The target is an ArnR1-like winged helix-turn-helix domain-containing protein.

Target sequence: MIIVNLDLELFRSILVAVKKAPSSIVKNNYSIRFDGVHPTTTDYHIHWLIQEGFLAAIDPEYKDREYDYINIELTPKGRQLLDLLTNQDNFEKARAILEDSAIPMTLDALLSVFMKQ

Starting nanobody, numbered sequentially along the chain: QVQLVESGGGLVQAGGSLRLSCAASGRTVSDLITGWFRQAPGKERDIVAAIDGGGGSTYYADSVKGRFTISRDNAKNTVYLQMNSLKPEDTAVYYCNAIGFDYDTNDIIDSWGQGTQVTVSS

Here is the predicted structure of the unmutated complex.
């Protein structure tokens, strides 16, 4: 998948928020919000992280066209991405690759550059 | 630090096939994202296909989907572009590009080969 209209900084913020949430609180997409960021943008990034396997969630039976995720948790792959993005030097390198590369990038591709096989 | 050498180009009739090779040295291709690009005379350099280093996920430009296949041989440290059902509009110089990160030098890798000519005659 090509990253289009996606914000690496926002991905980091979402992952940090999921990690920090108290274990006694049911995490859902509506509880993950950031000043200066439109809720639709945040929910789209959460959806992307779930679709790509960085977050796990329960997607209750379809109610509306809006995103409605509950029990949002980090997966092992999501923890790898979190660790990459929360190291400031690695974050800056990852951002540079995403912005400057001639090759269209996915989060998986970006992670693969930093994770030795 | 990473050196890339393309080969396999040549003259072929429309409908024919060619396989391009991008041989890498200095780094293992499984640690790199590798892409094939092409540039026709008077045109911009365009992405053709890419393969990531981890699980080997692939990307194809719409103009080549179903006709071209990118693949990787880790033992030979080489990325391939199999080009089938070639058309005159596929005529271009083909370049490989590799993107990576070197933890030892703390540097981004973004290397290009010198290119190989593909000419498709009608």
């Amino acid at each position: 998948m090509i990253i289009v209209n996606l914000d690496l900084e926002l991905f980091r913020s979402i992952l940090v928020a999921v990690k920090k949430a108290p274990s006694s609180i049911v995490k859902n997409n509506y509880s993950i919000r950031f000043d200066g960021v439109h809720p639709t943008t945040t929910d789209y990034h959460i959806h992307w992280l779930i679709q790509e396997g960085f977050l796990a969630a329960i997607d209750p039976e379809y109610k509306d066209r809006e995103y409605d995720y509950i029990n949002i948790e980090l997966t092992p792959k999501g923890r790898q991405l979190l660790d990459l993005l929360t190291n400031q030097d690695n974050f800056e390198k990852a951002r540079a690759i995403l912005e400057d590369s001639a090759i269209p990038m996915t989060l998986d591709a970006l992670l693969s550059v930093f994770m030795k096989q | 630090q990473v050196q890339l050498v393309e080969s396999g180009g040549g003259l072929v009739q429309a409908g024919g096939s060619l396989r391009l090779s991008c041989a890498a040295s200095g780094r293992t291709v499984s640690d790199l994202i590798t892409g094939w690009f092409r540039q026709a005379p008077g045109k911009e350099r365009d992405i053709v296909a890419a393969i990531d280093g981890g699980g080997g996920s692939t990307y194809y430009a719409d103009s080549v989907k179903g006709r071209f296949t990118i693949s990787r041989d880790n033992a030979k440290n080489t990325v391939y572009l199999q080009m089938n059902s070639l058309k005159p509009e596929d005529t271009a110089v083909y370049y490989c590009n590799a993107i990576g990160f070197d933890y030892d030098t703390n540097d981004i890798i973004d290397s290009w080969g010198q290119g190989t000519q593909v000419t498709v005659s009608s």

All structures here are modeled, so every binding effect is a prediction rather than a measurement.

The first mutant of the binder is p.Asp52Asn/p.Tyr59Arg, in CDR2. Asp52 rests against target Ala109, and Tyr59 against target Ile2 and Pro104. Predicted binding is better than that of the starting design, and this mutant becomes the parent. Asn52 keeps its contact, Arg59 hydrogen-bonds to the Pro104 backbone and meets target Thr106, and binder Gly53 gains a backbone hydrogen bond to target Ser112. These bonds plausibly help, though neither replacement is isolated.

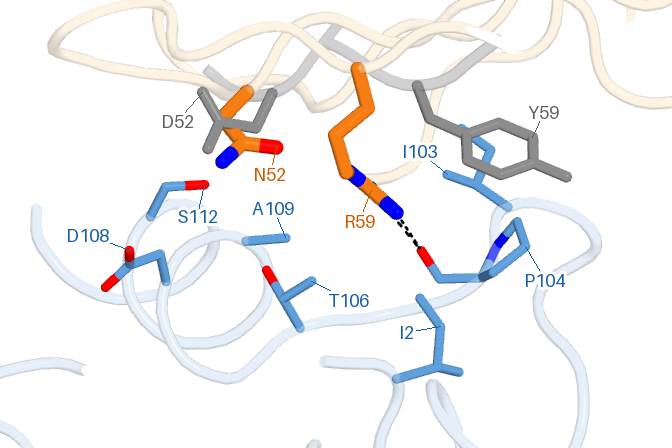
p.Asp52Asn/p.Tyr59Arg near target Pro104, Thr106 and Ala109, with old side chains gray, new ones orange and target residues blue. Here and below, any dashes link polar atoms that lie close in one sampled model; the text goes by what most predictions agree on, which may be fewer bonds.

Next comes p.Asn52Lys/p.Asn97Tyr/p.Phe101Leu. Asn52 touches target Ala109, while in CDR3, Asn97 grazes target Ala102 and Ile103, and Phe101 lies against target Lys93 and Phe114. The mutant forms a far weaker predicted interaction than the parent. No reliable pose emerges to show which replacement is responsible.

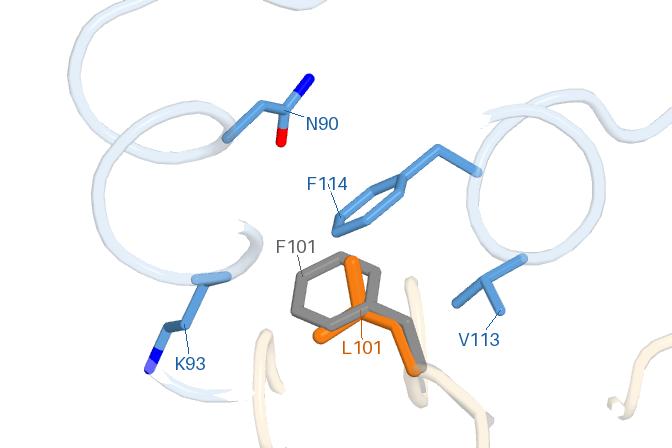
p.Phe101Leu overlaid on the parent's pose, near target Lys93 and Phe114.

In p.Ala50Leu/p.Gly53Ala, both sites are in CDR2: Ala50 brushes target Ile103, and Gly53 bonds to target Ser112. The modeled interaction is greatly weakened. Leu50 still only brushes Ile103, and Ala53 grazes target Val113 without the hydrogen bond. The added bulk may shift the loop.

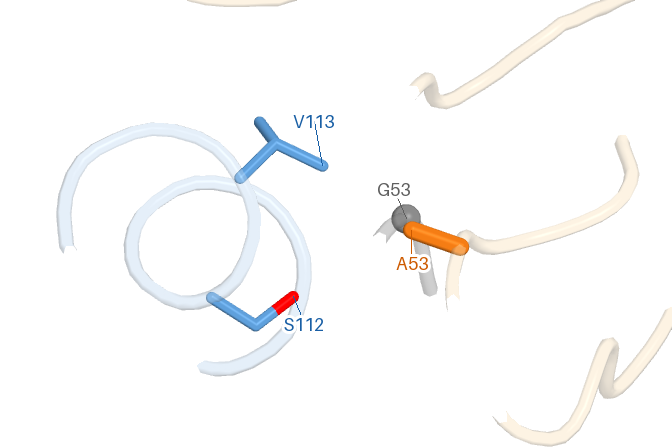
p.Gly53Ala beside target Ser112 and Val113.

Both replacements in p.Ile99His/p.Tyr103Leu fall in CDR3. Ile99 sits against target Ile103 and Met105, and Tyr103 contacts target Phe114 and hydrogen-bonds to its backbone. The predicted outcome is a steep decline, with no dependable pose. Polar histidine may suit the hydrophobic patch poorly, and leucine lacks tyrosine's hydroxyl.

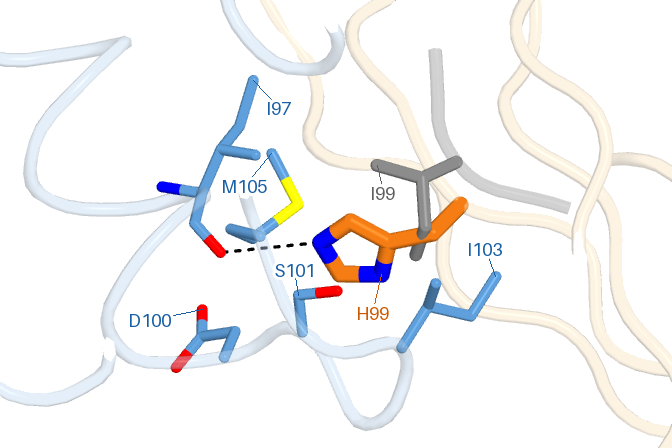
p.Ile99His near target Ile103 and Met105.

In p.Arg27Glu/p.Phe101Ile/p.Asp110Asn, Arg27 of CDR1 has no lasting target contact, Phe101 meets target Lys93 and Phe114, and Asp110 of CDR3 skims target Asp100 and Ser101. Against the parent, the prediction is better, so this mutant takes over. Glu27 stays uninvolved, Ile101 keeps the phenylalanine's partners, and Asn110 hydrogen-bonds to the Asp100 backbone, although binder Tyr103 stops packing against Phe114. Swapping a negative charge for a hydrogen-bond donor beside an acidic residue may contribute.

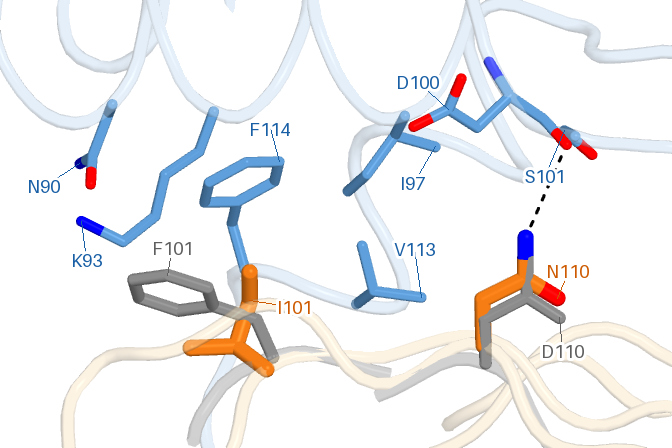
p.Phe101Ile/p.Asp110Asn near target Lys93, Asp100 and Phe114.

The single replacement p.Asp31Ile alters a CDR1 residue that hydrogen-bonds to the backbone of target Gln117. Predicted binding is far worse than the parent's, and the pose becomes uncertain. A branched hydrophobic side chain probably fits this polar spot badly.

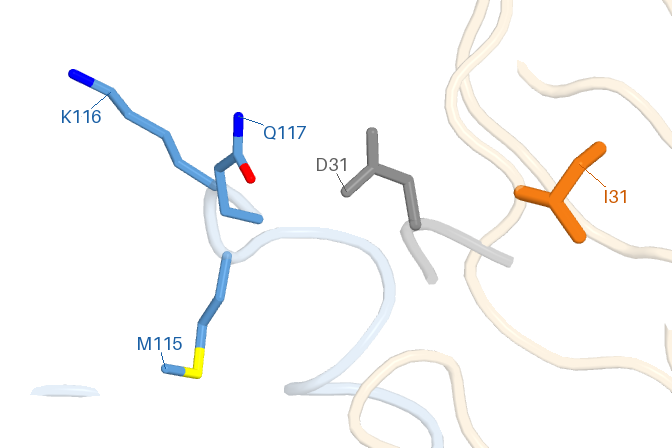
p.Asp31Ile overlaid on the parent's pose, near target Lys116 and Gln117.

With p.Asp31Glu/p.Asn97Thr/p.Ile99Pro, the binder changes at Asp31, bonded to target Gln117; Asn97, grazing target Ile103; and Ile99, nestled among target Ile97, Ser101, Ile103 and Met105. It forms a much weaker modeled interaction, without a credible pose. Proline could distort CDR3, but the other replacements may matter too.

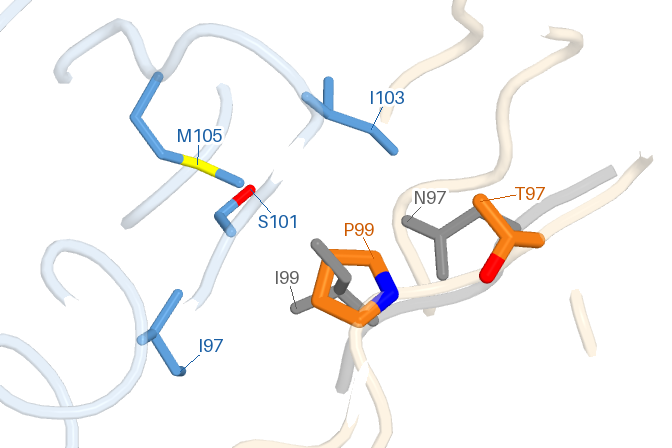
p.Asn97Thr/p.Ile99Pro overlaid on the parent's pose, near target Ile97, Ile103 and Met105.

In p.Gly35Asn/p.Arg59Phe/p.Gly100Ser, Gly35 of CDR1 and Gly100 of CDR3 lightly touch target Ile103 and Val113, respectively, and Arg59 bonds to target Pro104. The predicted interaction is sharply weakened, and no clear pose remains. Phenylalanine cannot supply that bond, and the glycine sites may lack room for side chains.

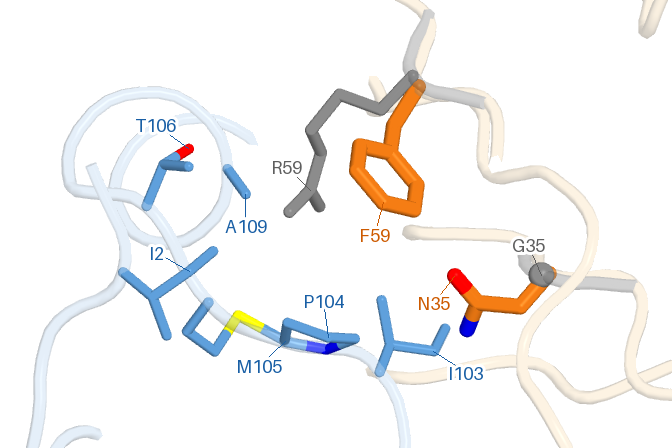
p.Gly35Asn/p.Arg59Phe overlaid on the parent's pose, near target Ile103 and Pro104.

The next mutant is p.Thr34Val/p.Arg59Asn. Thr34 of CDR1 just reaches target Ile103, and Arg59 engages target Pro104 and Thr106. The computed outcome is a large decline in binding. Val34 makes no lasting contact, and the shorter Asn59 touches Pro104 without a hydrogen bond, while binder Ile101 picks up target Val113. The lost bond may contribute, as may the change at 34.

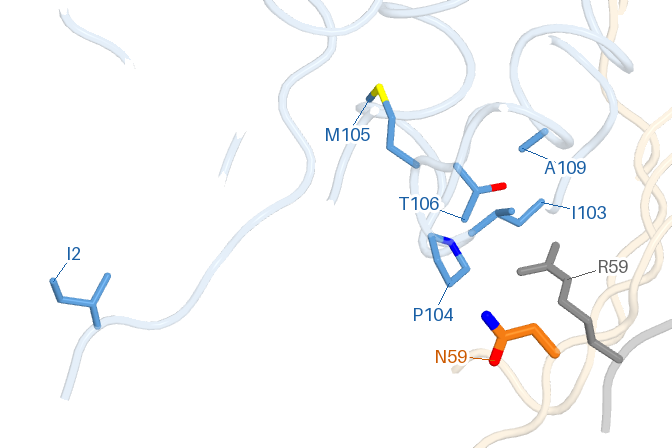
p.Arg59Asn near target Pro104 and Thr106.

In p.Arg59Tyr/p.Ile101Leu/p.Tyr103Asp, Arg59 bonds to target Pro104, Ile101 lies against target Lys93 and Phe114, and Tyr103 skims target Lys116. Relative to the parent, predicted binding is worse. Tyr59 only rests on Pro104. Leu101 trades Lys93 for target Val113 and a backbone hydrogen bond to Lys116, with which Asp103 forms a salt bridge. Binder Ile99 loses target Ile97. The new polar contacts apparently fail to offset the losses.

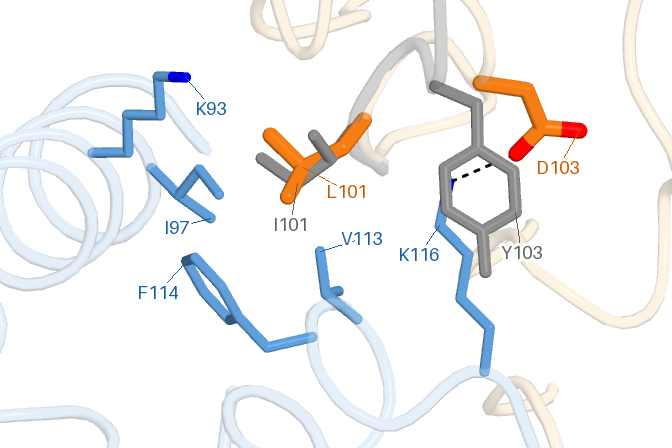
p.Ile101Leu/p.Tyr103Asp near target Val113, Phe114 and Lys116.

The replacement p.Ile33Leu concerns a CDR1 residue set among target Ile103, Met105, Ala109 and Val113. Predicted binding is better than the parent's, making this the new parent. Leu33 keeps the same partners, and binder Ile101 now reaches Val113. Moving the branch point away from the backbone probably improves the fit to this hydrophobic patch.

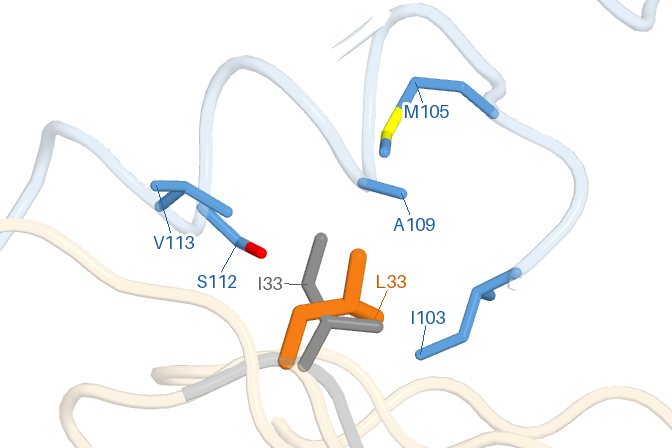
p.Ile33Leu among target Ile103, Met105, Ala109 and Val113.

In p.Leu33Ile/p.Ile101Tyr, Leu33 occupies that patch, and Ile101 touches target Lys93, Val113 and Phe114. The mutant forms a weaker predicted interaction than the parent. Ile33 retains the patch, while Tyr101 loses Val113 and gains a backbone hydrogen bond to target Lys116. Binder Ile47, Tyr103 and Ile108 add packing, so more contacts need not mean a better design. Undoing the leucine likely explains some of the loss.

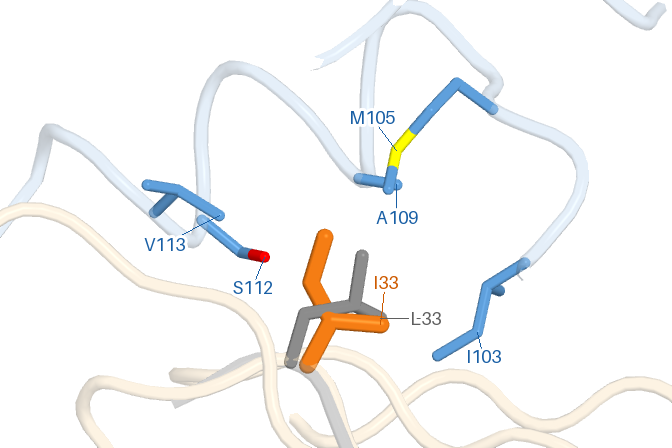
p.Leu33Ile among target Ile103, Met105, Ala109 and Val113.

In p.Asp31Leu/p.Asn106Phe, Asp31 now rests against target Lys116, and Asn106 of CDR3 hydrogen-bonds to target Lys93. The modeled interaction is greatly weakened, leaving no trustworthy pose. Both replacements put hydrophobic groups beside lysines, and either could be responsible.

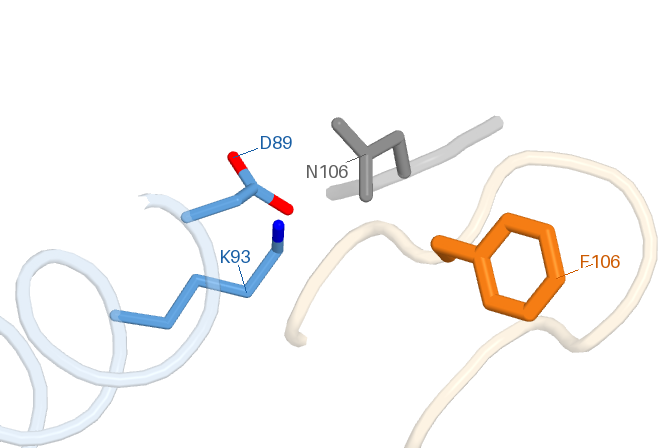
p.Asn106Phe overlaid on the parent's pose, near target Asp89 and Lys93.

The mutant p.Leu33Glu/p.Arg59Thr/p.Ile101Trp changes Leu33 in the hydrophobic patch, Arg59 at target Pro104, and Ile101 at target Lys93, Val113 and Phe114. The predicted outcome is a steep decline. Glu33 hydrogen-bonds to target Ser112 but loses target Ile103, Thr59 disengages, and Trp101 exchanges Val113 for target Ile97. Binder Gly53 loses its bond, and binder Ile108 shifts from target Lys93 to Asp100. Placing a charge in the patch is plausibly costly.

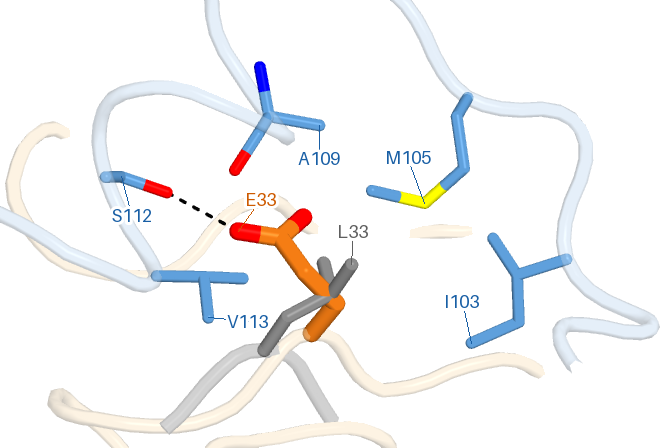
p.Leu33Glu near target Ile103, Met105 and Ser112.

With p.Asp31Val, only the aspartate against target Lys116 changes. Compared with the parent, the prediction is far worse, and the pose is unreliable. As with isoleucine, a branched nonpolar group seems unsuited here.

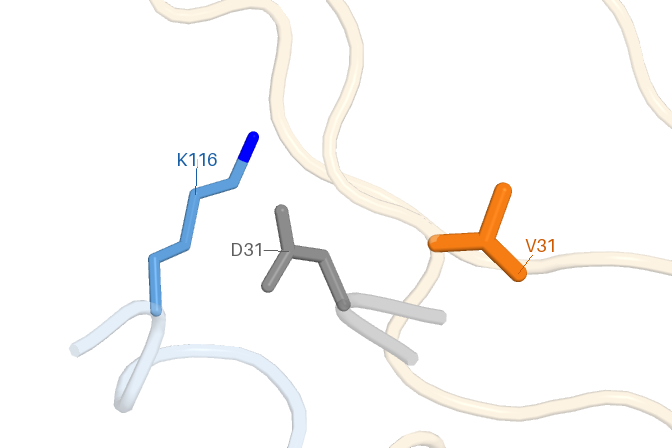
p.Asp31Val overlaid on the parent's pose, near target Lys116.

In p.Asp31Ser/p.Gly53Ala/p.Asn106Leu, the original residues engage target Lys116, Ser112 and Lys93, respectively. Predicted binding is on par with that of the parent, which is retained. Ser31 grazes target Gln117, Ala53 keeps the backbone bond and packs against Ser112, and Leu106 bonds to Lys93 through its backbone. Binder Gly54 gains a backbone bond to Gln117, while binder Tyr103 loses Lys116. Position 31 may need a small polar group more than a charge, and Ala53 is tolerated in this combination.

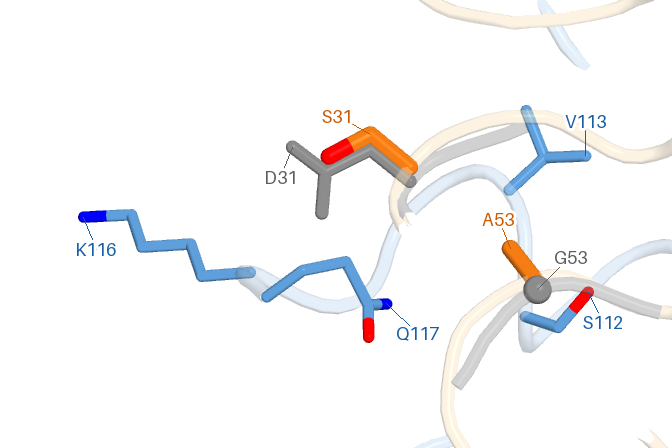
p.Asp31Ser/p.Gly53Ala near target Ser112, Lys116 and Gln117.

In p.Asn52Leu/p.Arg59Asn, Asn52 touches target Ala109, and Arg59 engages target Pro104 and Thr106. The mutant forms a predicted interaction that roughly matches the parent's, and the parent stays. Leu52 spreads across target Asp108, Ala109 and Ser112, while Asn59 disengages and binder Gly53 loses its bond. The broader packing may compensate, so Arg59 appears dispensable in some settings.

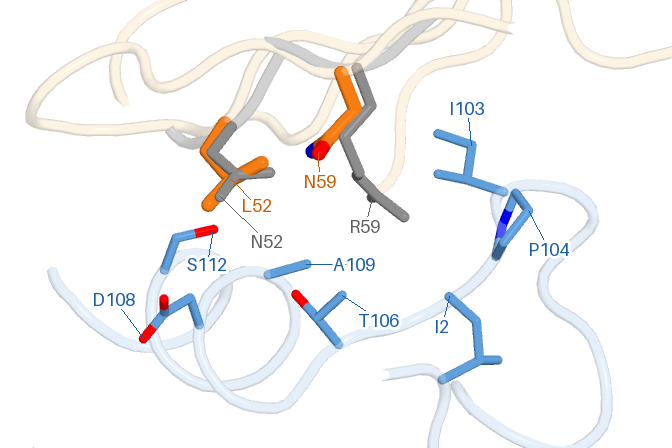
p.Asn52Leu/p.Arg59Asn near target Pro104, Asp108, Ala109 and Ser112.

The combination p.Arg59Tyr/p.Ile101Leu/p.Tyr103Asp returns, now alongside Leu33. Arg59 bonds to target Pro104, Ile101 touches target Lys93, Val113 and Phe114, and Tyr103 bonds to the Phe114 backbone and rests on target Lys116. The modeled interaction is greatly weakened. Tyr59 meets target Ile2 and Pro104, and Leu101 keeps Phe114. The backbone bond from Leu101 and salt bridge from Asp103 to Lys116 recur, but the hydrogen bonds to Pro104, Phe114 and target Ser112 disappear. This parent may simply have more to lose.

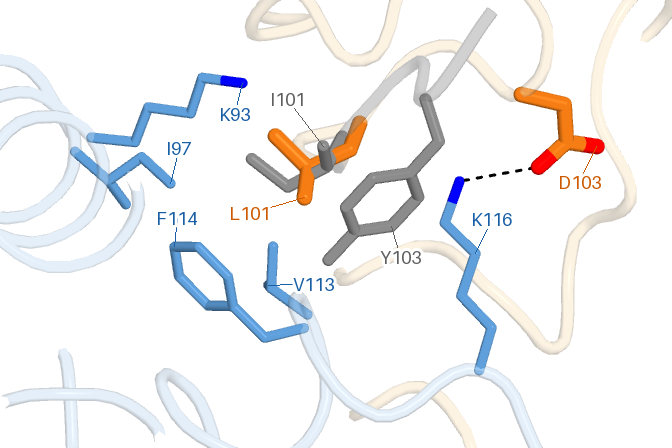
p.Ile101Leu/p.Tyr103Asp near target Lys93, Phe114 and Lys116.

The best design overall carries p.Arg27Glu/p.Ile33Leu/p.Asp52Asn/p.Tyr59Arg/p.Phe101Ile/p.Asp110Asn. It has a confidently modeled interface and is predicted to bind far better than the starting nanobody.

Final sequence: QVQLVESGGGLVQAGGSLRLSCAASGETVSDLLTGWFRQAPGKERDIVAAINGGGGSTRYADSVKGRFTISRDNAKNTVYLQMNSLKPEDTAVYYCNAIGIDYDTNDIINSWGQGTQVTVSS

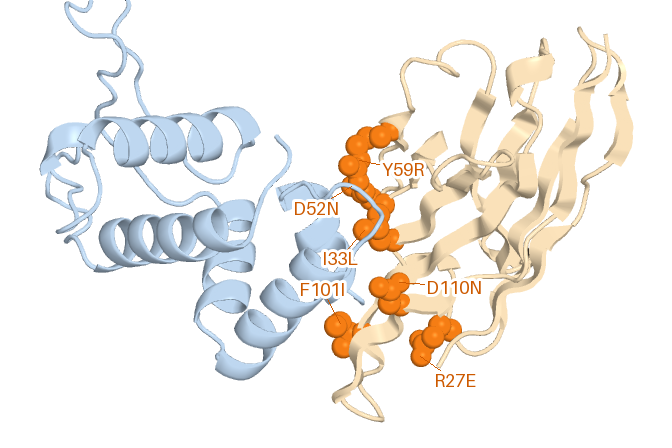
The final complex, with the target pale blue, the binder pale orange and side chains that differ from the start as orange spheres.

The predictions favor a hydrophobic center over target Ile103, Met105, Ala109, Val113 and Phe114, covered by binder Leu33, Ile99 and Ile101. Of the retained replacements, only Leu33 shows its benefit alone. The binder's framework residues Phe37, Ile47 and Trp112, never varied, cover the target loop from Ala102 to Pro104, while binder Ile108 lies against target Lys93 and Ile97.

Around this center, the models favor hydrogen bonds from binder Arg59, Tyr103 and Asn110 to the target backbone at Pro104, Phe114 and Asp100, and from binder Gly53 and Asn106 to target Ser112 and Lys93. Binder position 31 appears to need a small polar residue, and position 52 accommodates asparagine or, in one combination, leucine.

The predictions argue most directly against isoleucine or valine at binder position 31. On evidence from combined replacements, they also disfavor a charge at 33, histidine or proline at 99, large aromatics at 101, and giving up Tyr103 for a salt bridge to target Lys116.